# A helical minibinder against a cyanobacterial DUF2294 protein

The surface covered by the binder was mostly helical. It ran from a loop bearing a glutamate, past a tyrosine–proline pair, to a helix face rich in leucine and isoleucine. The target was a DUF2294 family protein from Cyanophyceae, possibly a single domain of it.

Target sequence: MTGARYQQLELSLAEQIQAFYATQLERQPRQVTCRVFANKLVIFLEDGLSYPEQLLLTAGRVELVQQIRAGLSAILQPKLQSLIEQISKVGVAEVLMTTQLETGLVSISAILAQPLEQVEQP

The starting binder had 85 residues and met this surface mainly through its second helix.

Starting sequence: MTKKKVKKALRVLANAIRAAAKAYKYAKKNGGSKKTRRLIYKIFKQLAKMYKLFREFLGSFDDDDDDDEFEDFDEEEDDMLASFR

A model of the two together, with the target as the first chain:
Amino acid sequence: MTGARYQQLELSLAEQIQAFYATQLERQPRQVTCRVFANKLVIFLEDGLSYPEQLLLTAGRVELVQQIRAGLSAILQPKLQSLIEQISKVGVAEVLMTTQLETGLVSISAILAQPLEQVEQP
Amino acid sequence: MTKKKVKKALRVLANAIRAAAKAYKYAKKNGGSKKTRRLIYKIFKQLAKMYKLFREFLGSFDDDDDDDEFEDFDEEEDDMLASFR
Repeated sequence: MTGARYQQLELSLAEQIQAFYATQLERQPRQVTCRVFANKLVIFLEDGLSYPEQLLLTAGRVELVQQIRAGLSAILQPKLQSLIEQISKVGVAEVLMTTQLETGLVSISAILAQPLEQVEQP
Repeated sequence: MTKKKVKKALRVLANAIRAAAKAYKYAKKNGGSKKTRRLIYKIFKQLAKMYKLFREFLGSFDDDDDDDEFEDFDEEEDDMLASFR
């Protein structure tokens, strides 16, 4: 029941976050998965590193990639917050973004200002 | 994220962009395949997008009265793009 209620939101978030990354970084993640529960949103981006970041990692320049990812997180977090607010229609209190460099997994956690348990009123 | 770290990221990205442009010129001069040249161009584009994002972010700091000049990579991009048309 709860999963079916949020499924349209989760799919919309996944689609629009993929498009967001294509626009901002010229690369879509291979897959975006979104899950919603109460006032929390968890998002996983598979293959979230750009080609140049992958090349730098292969060349052993891990510190440089970490630096680039820290900057991208700071830049993209407010933009992602705005996108999530647009789609979910609730305010976002907090966004955290982390990247696991070895796998290319990008994890985004969002705390919403209020739960997505919506009143069923038109 | 501090202004100092953003400036360092910009230097790293600029160096990588210049390296990608050099790699493109080398591949073009030495008979590199169209597939190889397109991959290098894509890498260049993704670097340029990140560079632009960091430039924009640097401009958001209150004390943006430094006389930092940002490198312009438009000529390199135009040269690569023209070689595919």

Every structure and effect described here was computed, not measured. Each variant was built on the best design so far, called the current lead, and compared with it.

## The helix 2 face and the N-terminus

The first variant was M1L+Q46R+L47I. Binder M1 lay against target A70 and G71, and binder L47 against target P52. Binder Q46 hydrogen-bonded to the backbone of target E26 and Y51 and packed against both, as well as P52. The combined mutation severely compromised predicted affinity. No reliable bound arrangement emerged, and the loss could not be assigned to one edit.

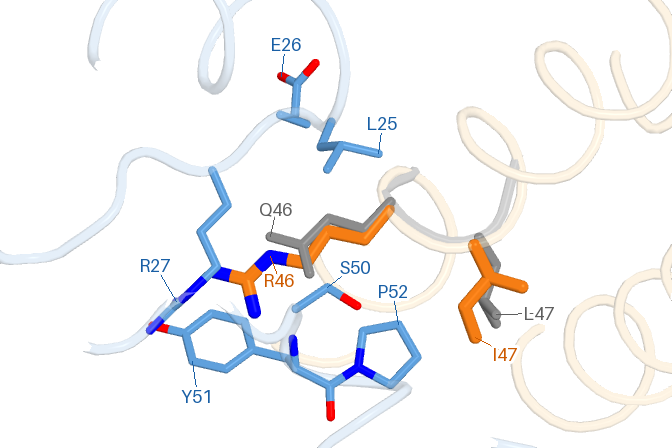
Q46R and L47I laid onto the earlier pose near target E26, Y51 and P52, with old side chains gray, new ones orange and target residues blue. Only one of the repeated predictions is pictured each time, with dashes for its possible hydrogen bonds; the text counts only contacts that most of the models share.

F54M replaced a binder ring that rested on target I68, G71, L72 and I75. With it in place, the binder was predicted to hold the target more loosely, and its position became uncertain. Glycine leaves a shallow opening on a helix surface, which a flat ring probably covered better than a flexible methionine.

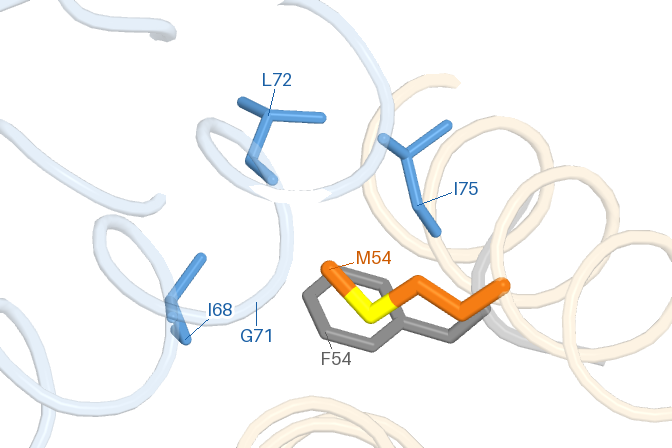
F54M beside target I68, G71, L72 and I75.

M1L+L13E+L47E altered the binder residues touching target A70 and G71 (M1) and P52 (L47), along with L13, which had no consistent partner. When introduced, these edits greatly impaired predicted binding. The model gave no dependable complex. Burying a carboxylate against proline, or disturbing the binder's own hydrophobic packing, could each have contributed.

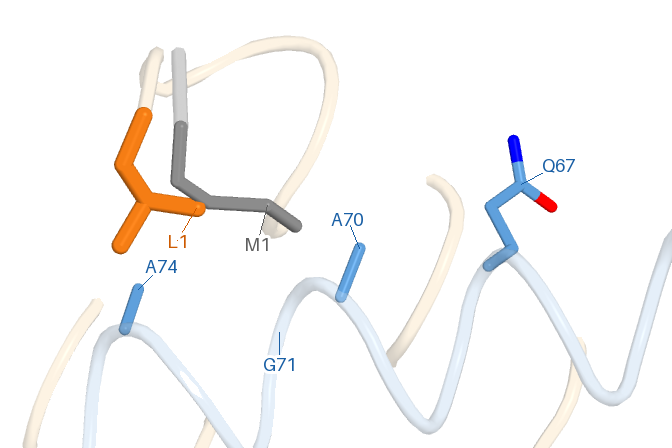
M1L laid onto the earlier pose near target Q67, A70, G71 and A74.

E56K reversed the charge of a binder residue that only grazed target K79. Following this edit, the modelled complex showed much poorer binding and no well-defined arrangement. Repulsion between the lysines was possible, especially in an already lysine-rich helix, but so faint a contact did not explain so large a loss.

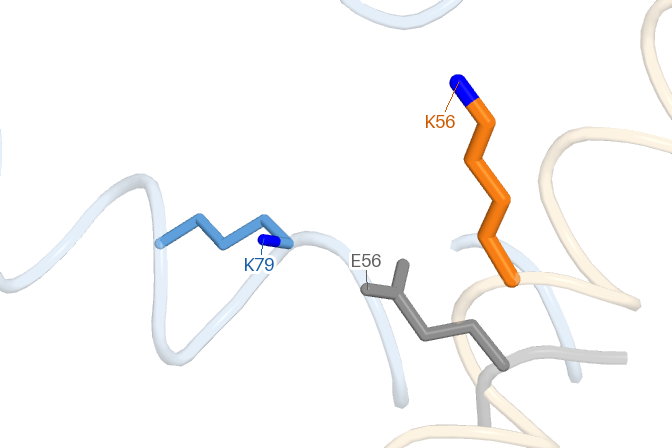
E56K near target K79.

L47I, on its own, moved the branch point of the binder side chain facing target P52. The binder with this edit roughly matched the current lead in predicted affinity and was not kept. Isoleucine still touched P52, and binder K49 picked up target L25. Either aliphatic shape apparently suited the proline, which pointed toward the other edits in the first variant's loss.

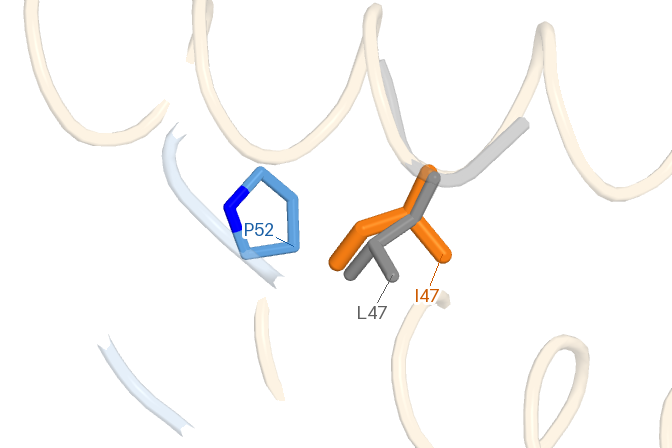
L47I against target P52.

F54L put a branched aliphatic group in place of the binder ring covering target I68, G71, L72 and I75. The mutation sharply compromised predicted affinity, leaving no trustworthy placement. Together with F54M, this suggested that hydrophobicity alone was insufficient and that the patch needed the breadth of the ring.

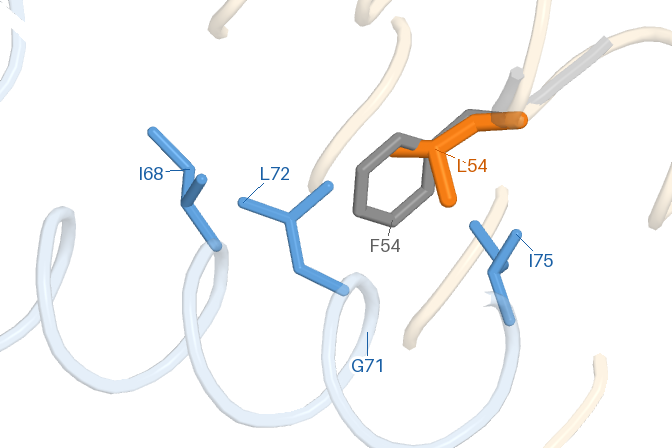
F54L laid onto the earlier pose beside target I68, G71, L72 and I75.

L47H set an imidazole where the binder's leucine met target P52. Once it was made, the binder was expected to bind more loosely, and the model could not place it with confidence. Given the tolerance for isoleucine, this site probably preferred a nonpolar group to a ring with hydrogen-bonding needs.

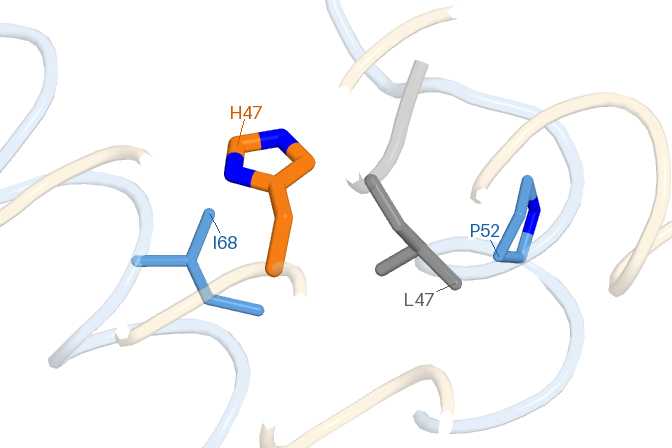
L47H near target P52 and I68.

## Helix 1 and the edges of the interface

V12E+L39Y+K45R involved both binder helices. V12 touched target L64, L39 had no regular partner, and K45 lay along target E26. In this binder, the edits greatly improved predicted binding, and the variant became the current lead.

Binder E12 formed a salt bridge with target R61 while still packing on L64. Binder R45 added a salt bridge with target E26, and binder Y39 met target Y51. Elsewhere, binder K49 reached target L25 and binder M50 reached target E53. Complementary charges flanking a nonpolar center probably helped fix the binder in place, although this variant could not separate the edits' contributions.

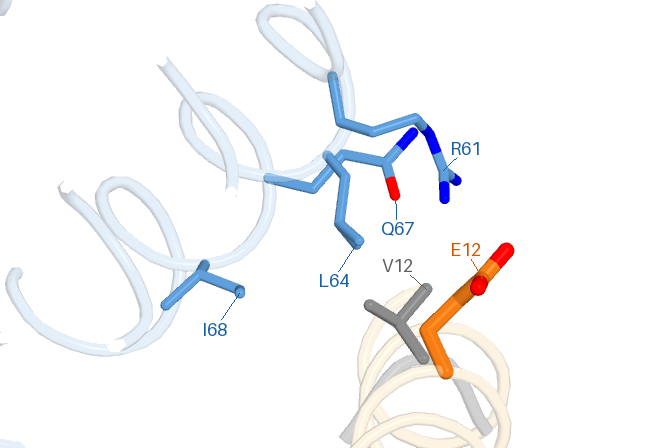
V12E near target R61, L64, Q67 and I68.

A9V enlarged a binder helix 1 residue that had no stable contact with the target. Following the edit, the complex showed improved predicted binding, and this variant took over as the current lead. V9 packed against target Q67, binder M1 also reached Q67, and binder I43 regained a contact with target L55. The added methyl groups probably closed a small gap between the helices.

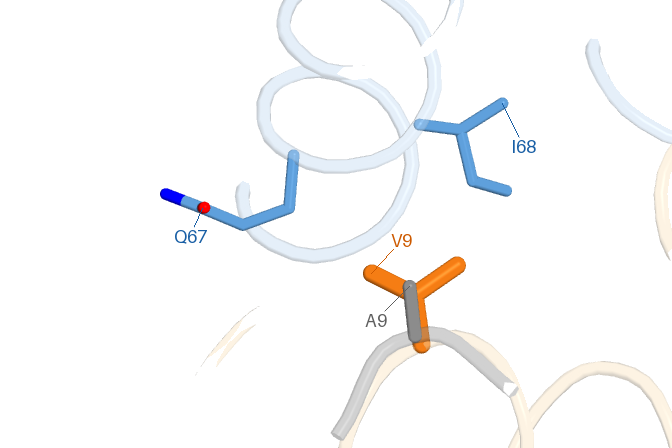
A9V beside target Q67 and I68.

E12V restored the binder's original valine in place of the glutamate that paired with target R61 and leaned on L64. The binder with this edit underperformed the current lead in the prediction, so E12 stayed. Valine kept the L64 contact but lost the salt bridge. Binder M1 also left target Q67 and binder M50 left target E53, while binder K49 gained a hydrogen bond to the backbone of target T23. This reversal isolated a benefit of E12, most likely its pairing with R61.

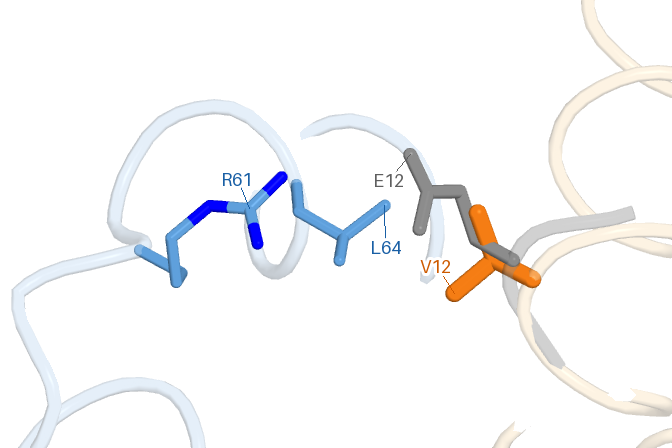
E12V near target R61 and L64.

## Around target Y51 and P52

In K5E+K8N+I43V, binder K5 had only brushed target Q67, K8 had no fixed partner, and I43 had packed on target Y51, P52 and L55. The mutation left predicted affinity about the same and was not carried forward. Binder E5 still skimmed target Q67, and N8 hydrogen-bonded to it. Binder V43 kept P52 and L55 but lost Y51, which binder Y39 now contacted, as it had not steadily done in the lead. Small gains and losses may have cancelled.

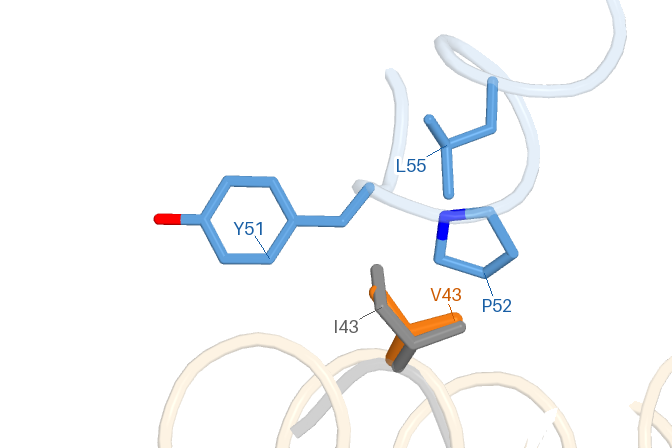
I43V against target Y51, P52 and L55.

M50I shortened and branched a binder side chain that packed against target P52 and E53. With it, the binder was predicted to bind much as before, and the current lead stood. I50 made only glancing contacts with target L25, S50, P52 and I68, suggesting that close packing by methionine was dispensable.

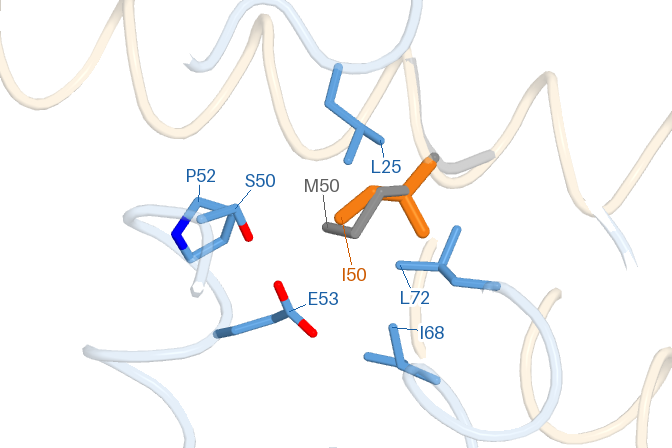
M50I among target L25, S50, P52, E53, I68 and L72.

L13M+I43K+M50L changed binder L13, which lightly touched target I68, I43, which sat on target Y51, P52 and L55, and M50, which met target P52 and E53. Together, the edits strongly impaired predicted binding. Binder M13 packed on target I68 and L50 shifted to target L72, while K43 retained only L55. Binder M1 lost target Q67. A charge on the nonpolar patch under position 43 was a plausible cause, but was not tested alone.

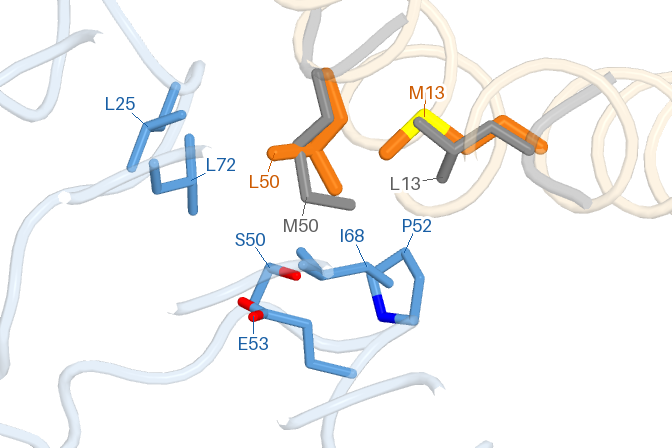
M50L and L13M near target P52, E53, I68 and L72.

K5E+K42Q+I43V altered binder K5, at the fringe of target Q67, K42, on target Y51, and I43, on target Y51, P52 and L55. Afterward, the complex showed essentially unchanged predicted binding, and the edits were set aside. Binder E5 made no consistent contact, Q42 and Y39 packed on target Y51, and V43 held only target L55. Position 42 seemed to need a side chain lying along the tyrosine more than a positive charge.

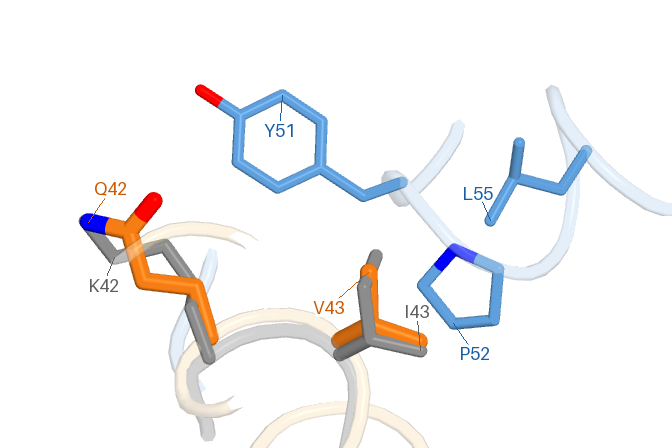
I43V and K42Q beside target Y51, P52 and L55.

## Along helix 2 and across to helix 1

L47K+K49R+E56Q involved binder L47, on target P52, K49, on target L25 and E26, and E56, which had no steady partner in the current lead. This binder fell far short of the lead in predicted affinity and had no reliable docked position. A lysine facing P52 fitted the pattern of polar residues faring poorly there, though the other edits could have contributed.

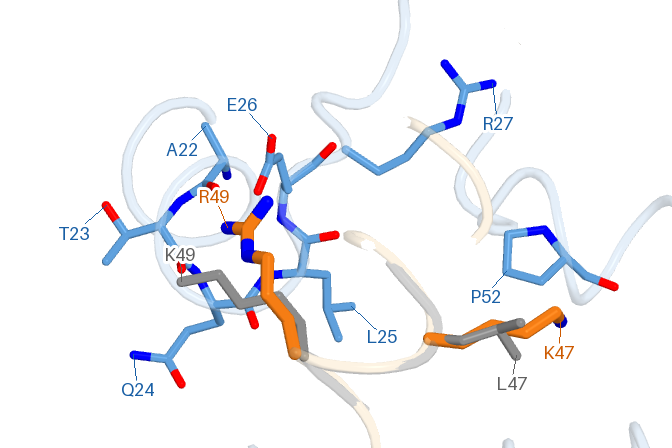
K49R and L47K laid onto the earlier pose near target L25, E26 and P52.

E12D+Q46E+F57V changed binder E12, paired with target R61 and touching L64, and F57, resting on target A74 and I75. It also changed binder Q46, which hydrogen-bonded to the backbone of target E26 and Y51 amid R27, S50 and P52. The mutation heavily compromised predicted affinity, and no convincing complex was found. Each edit had a possible cost: aspartate has less reach, valine covers less surface, and glutamate lacks the amide's hydrogen-bond donor while bringing negative charge near target E26.

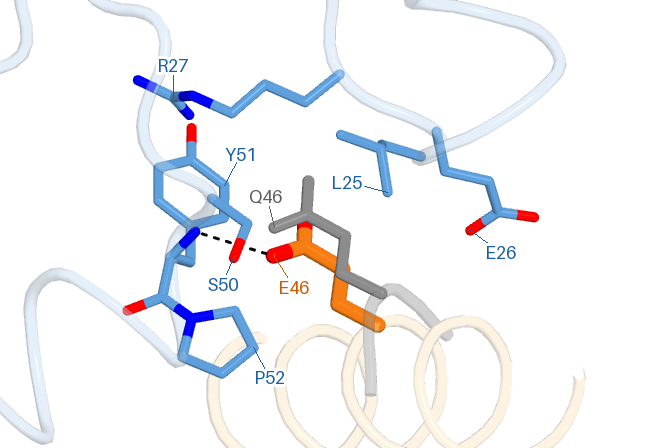
Q46E near target E26, R27, S50, Y51 and P52.

M1L+E12R+Q46F replaced binder M1, on target Q67, A70 and G71, E12, on target R61 and L64, and Q46, with its bonds to the backbone of target E26 and Y51. With these edits, the binder was predicted to bind far more loosely.

Binder L1 moved to target A74, and R12 hydrogen-bonded to target Q67 instead of pairing with R61. Binder F46 packed on target P52, E53, L56 and I68, without the backbone bonds. Binder L13 and M50 gained target I68, and binder K49 formed a salt bridge with target E26, but binder V9, R45 and L47 lost their packing on target Q67, E26 and P52, respectively. The interface appeared to have shifted, with new contacts failing to replace the original polar anchors.

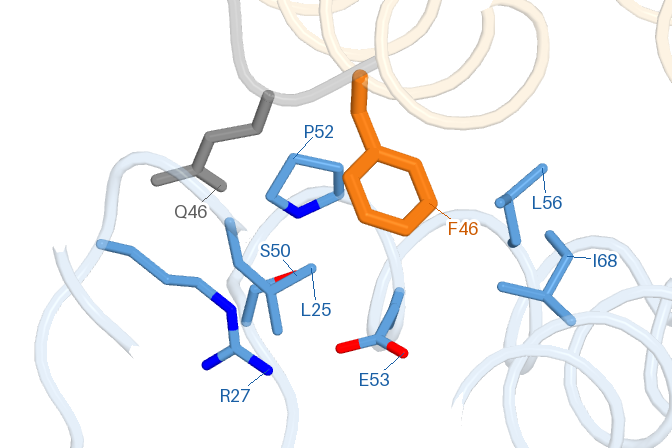
Q46F near target P52, E53, L56 and I68.

Y41K changed a binder helix 2 residue with no regular target contact. When introduced, it had no clear effect on predicted binding and was not retained. Lysine also stayed clear of the target, consistent with a position outside the interface.

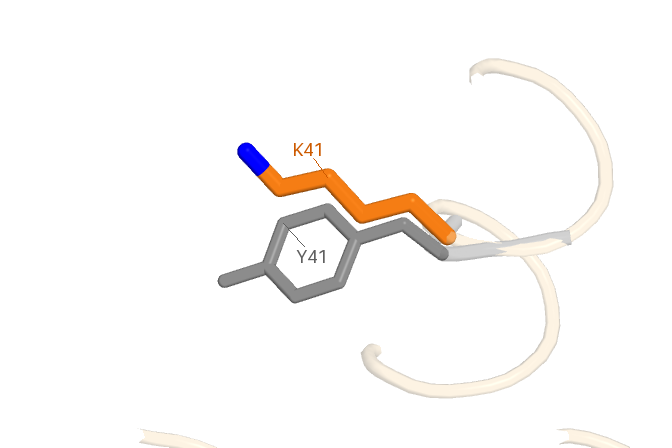
Y41K, with no target residue close enough to be drawn.

E12L+Q46W+F54I replaced binder E12, at target R61 and L64, Q46, bonded to the backbone of target E26 and Y51, and F54, over target I68, G71, L72 and I75. Following these edits, the complex showed severely impaired predicted binding and no dependable arrangement. Removing the charge at 12 and the ring at 54 had each been unfavorable alone, so the share due to the bulky tryptophan remained unknown.

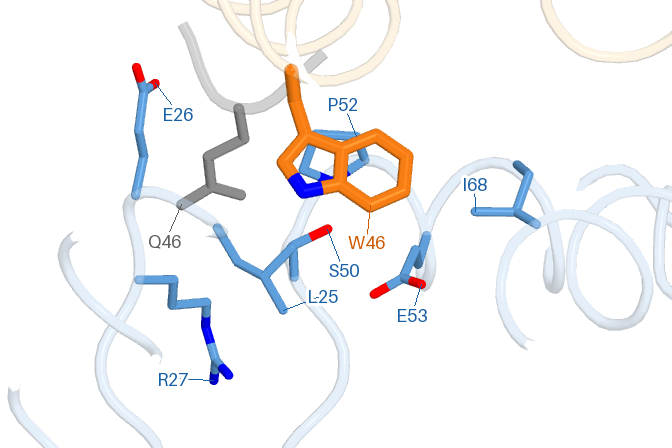
Q46W near target L25, E26, R27, S50 and P52.

## The whole interface

The best design carried A9V+V12E+L39Y+K45R. Its predicted binding was far better than that of the starting design, and its interface was modelled with confidence.

Final sequence: MTKKKVKKVLRELANAIRAAAKAYKYAKKNGGSKKTRRYIYKIFRQLAKMYKLFREFLGSFDDDDDDDEFEDFDEEEDDMLASFR

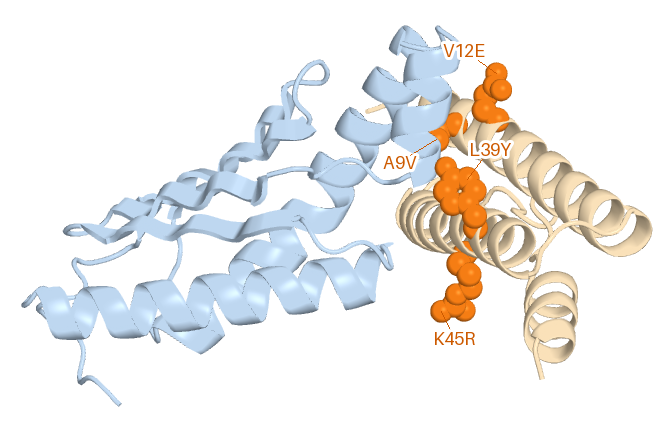
The final complex, with the target pale blue, the binder pale orange and side chains that differ from the start as orange spheres.

The predictions favored a nonpolar core with specific polar contacts around it. Binder position 54 needed phenylalanine's breadth over target I68, G71, L72 and I75, with binder L53 and F57 extending the cover over target I75. Binder position 47 suited leucine or isoleucine against target P52. On helix 1, the predictions favored valine at 9 against target Q67 and glutamate at 12 opposite target R61.

Binder R45, paired with target E26, and Q46, bonded to the target backbone, appeared worth keeping, though neither was tested alone. Binder Y39 touched target Y51 only intermittently. There was room for lysine at binder position 41, isoleucine at 50 and, within combined edits, glutamine at 42 and valine at 43.

The predictions argued against methionine or leucine at binder position 54, polar residues at 47, loss of the acid at 12 and lysine at 56. Less certainly, they disfavored a charge at 43 and replacement of the glutamine at 46.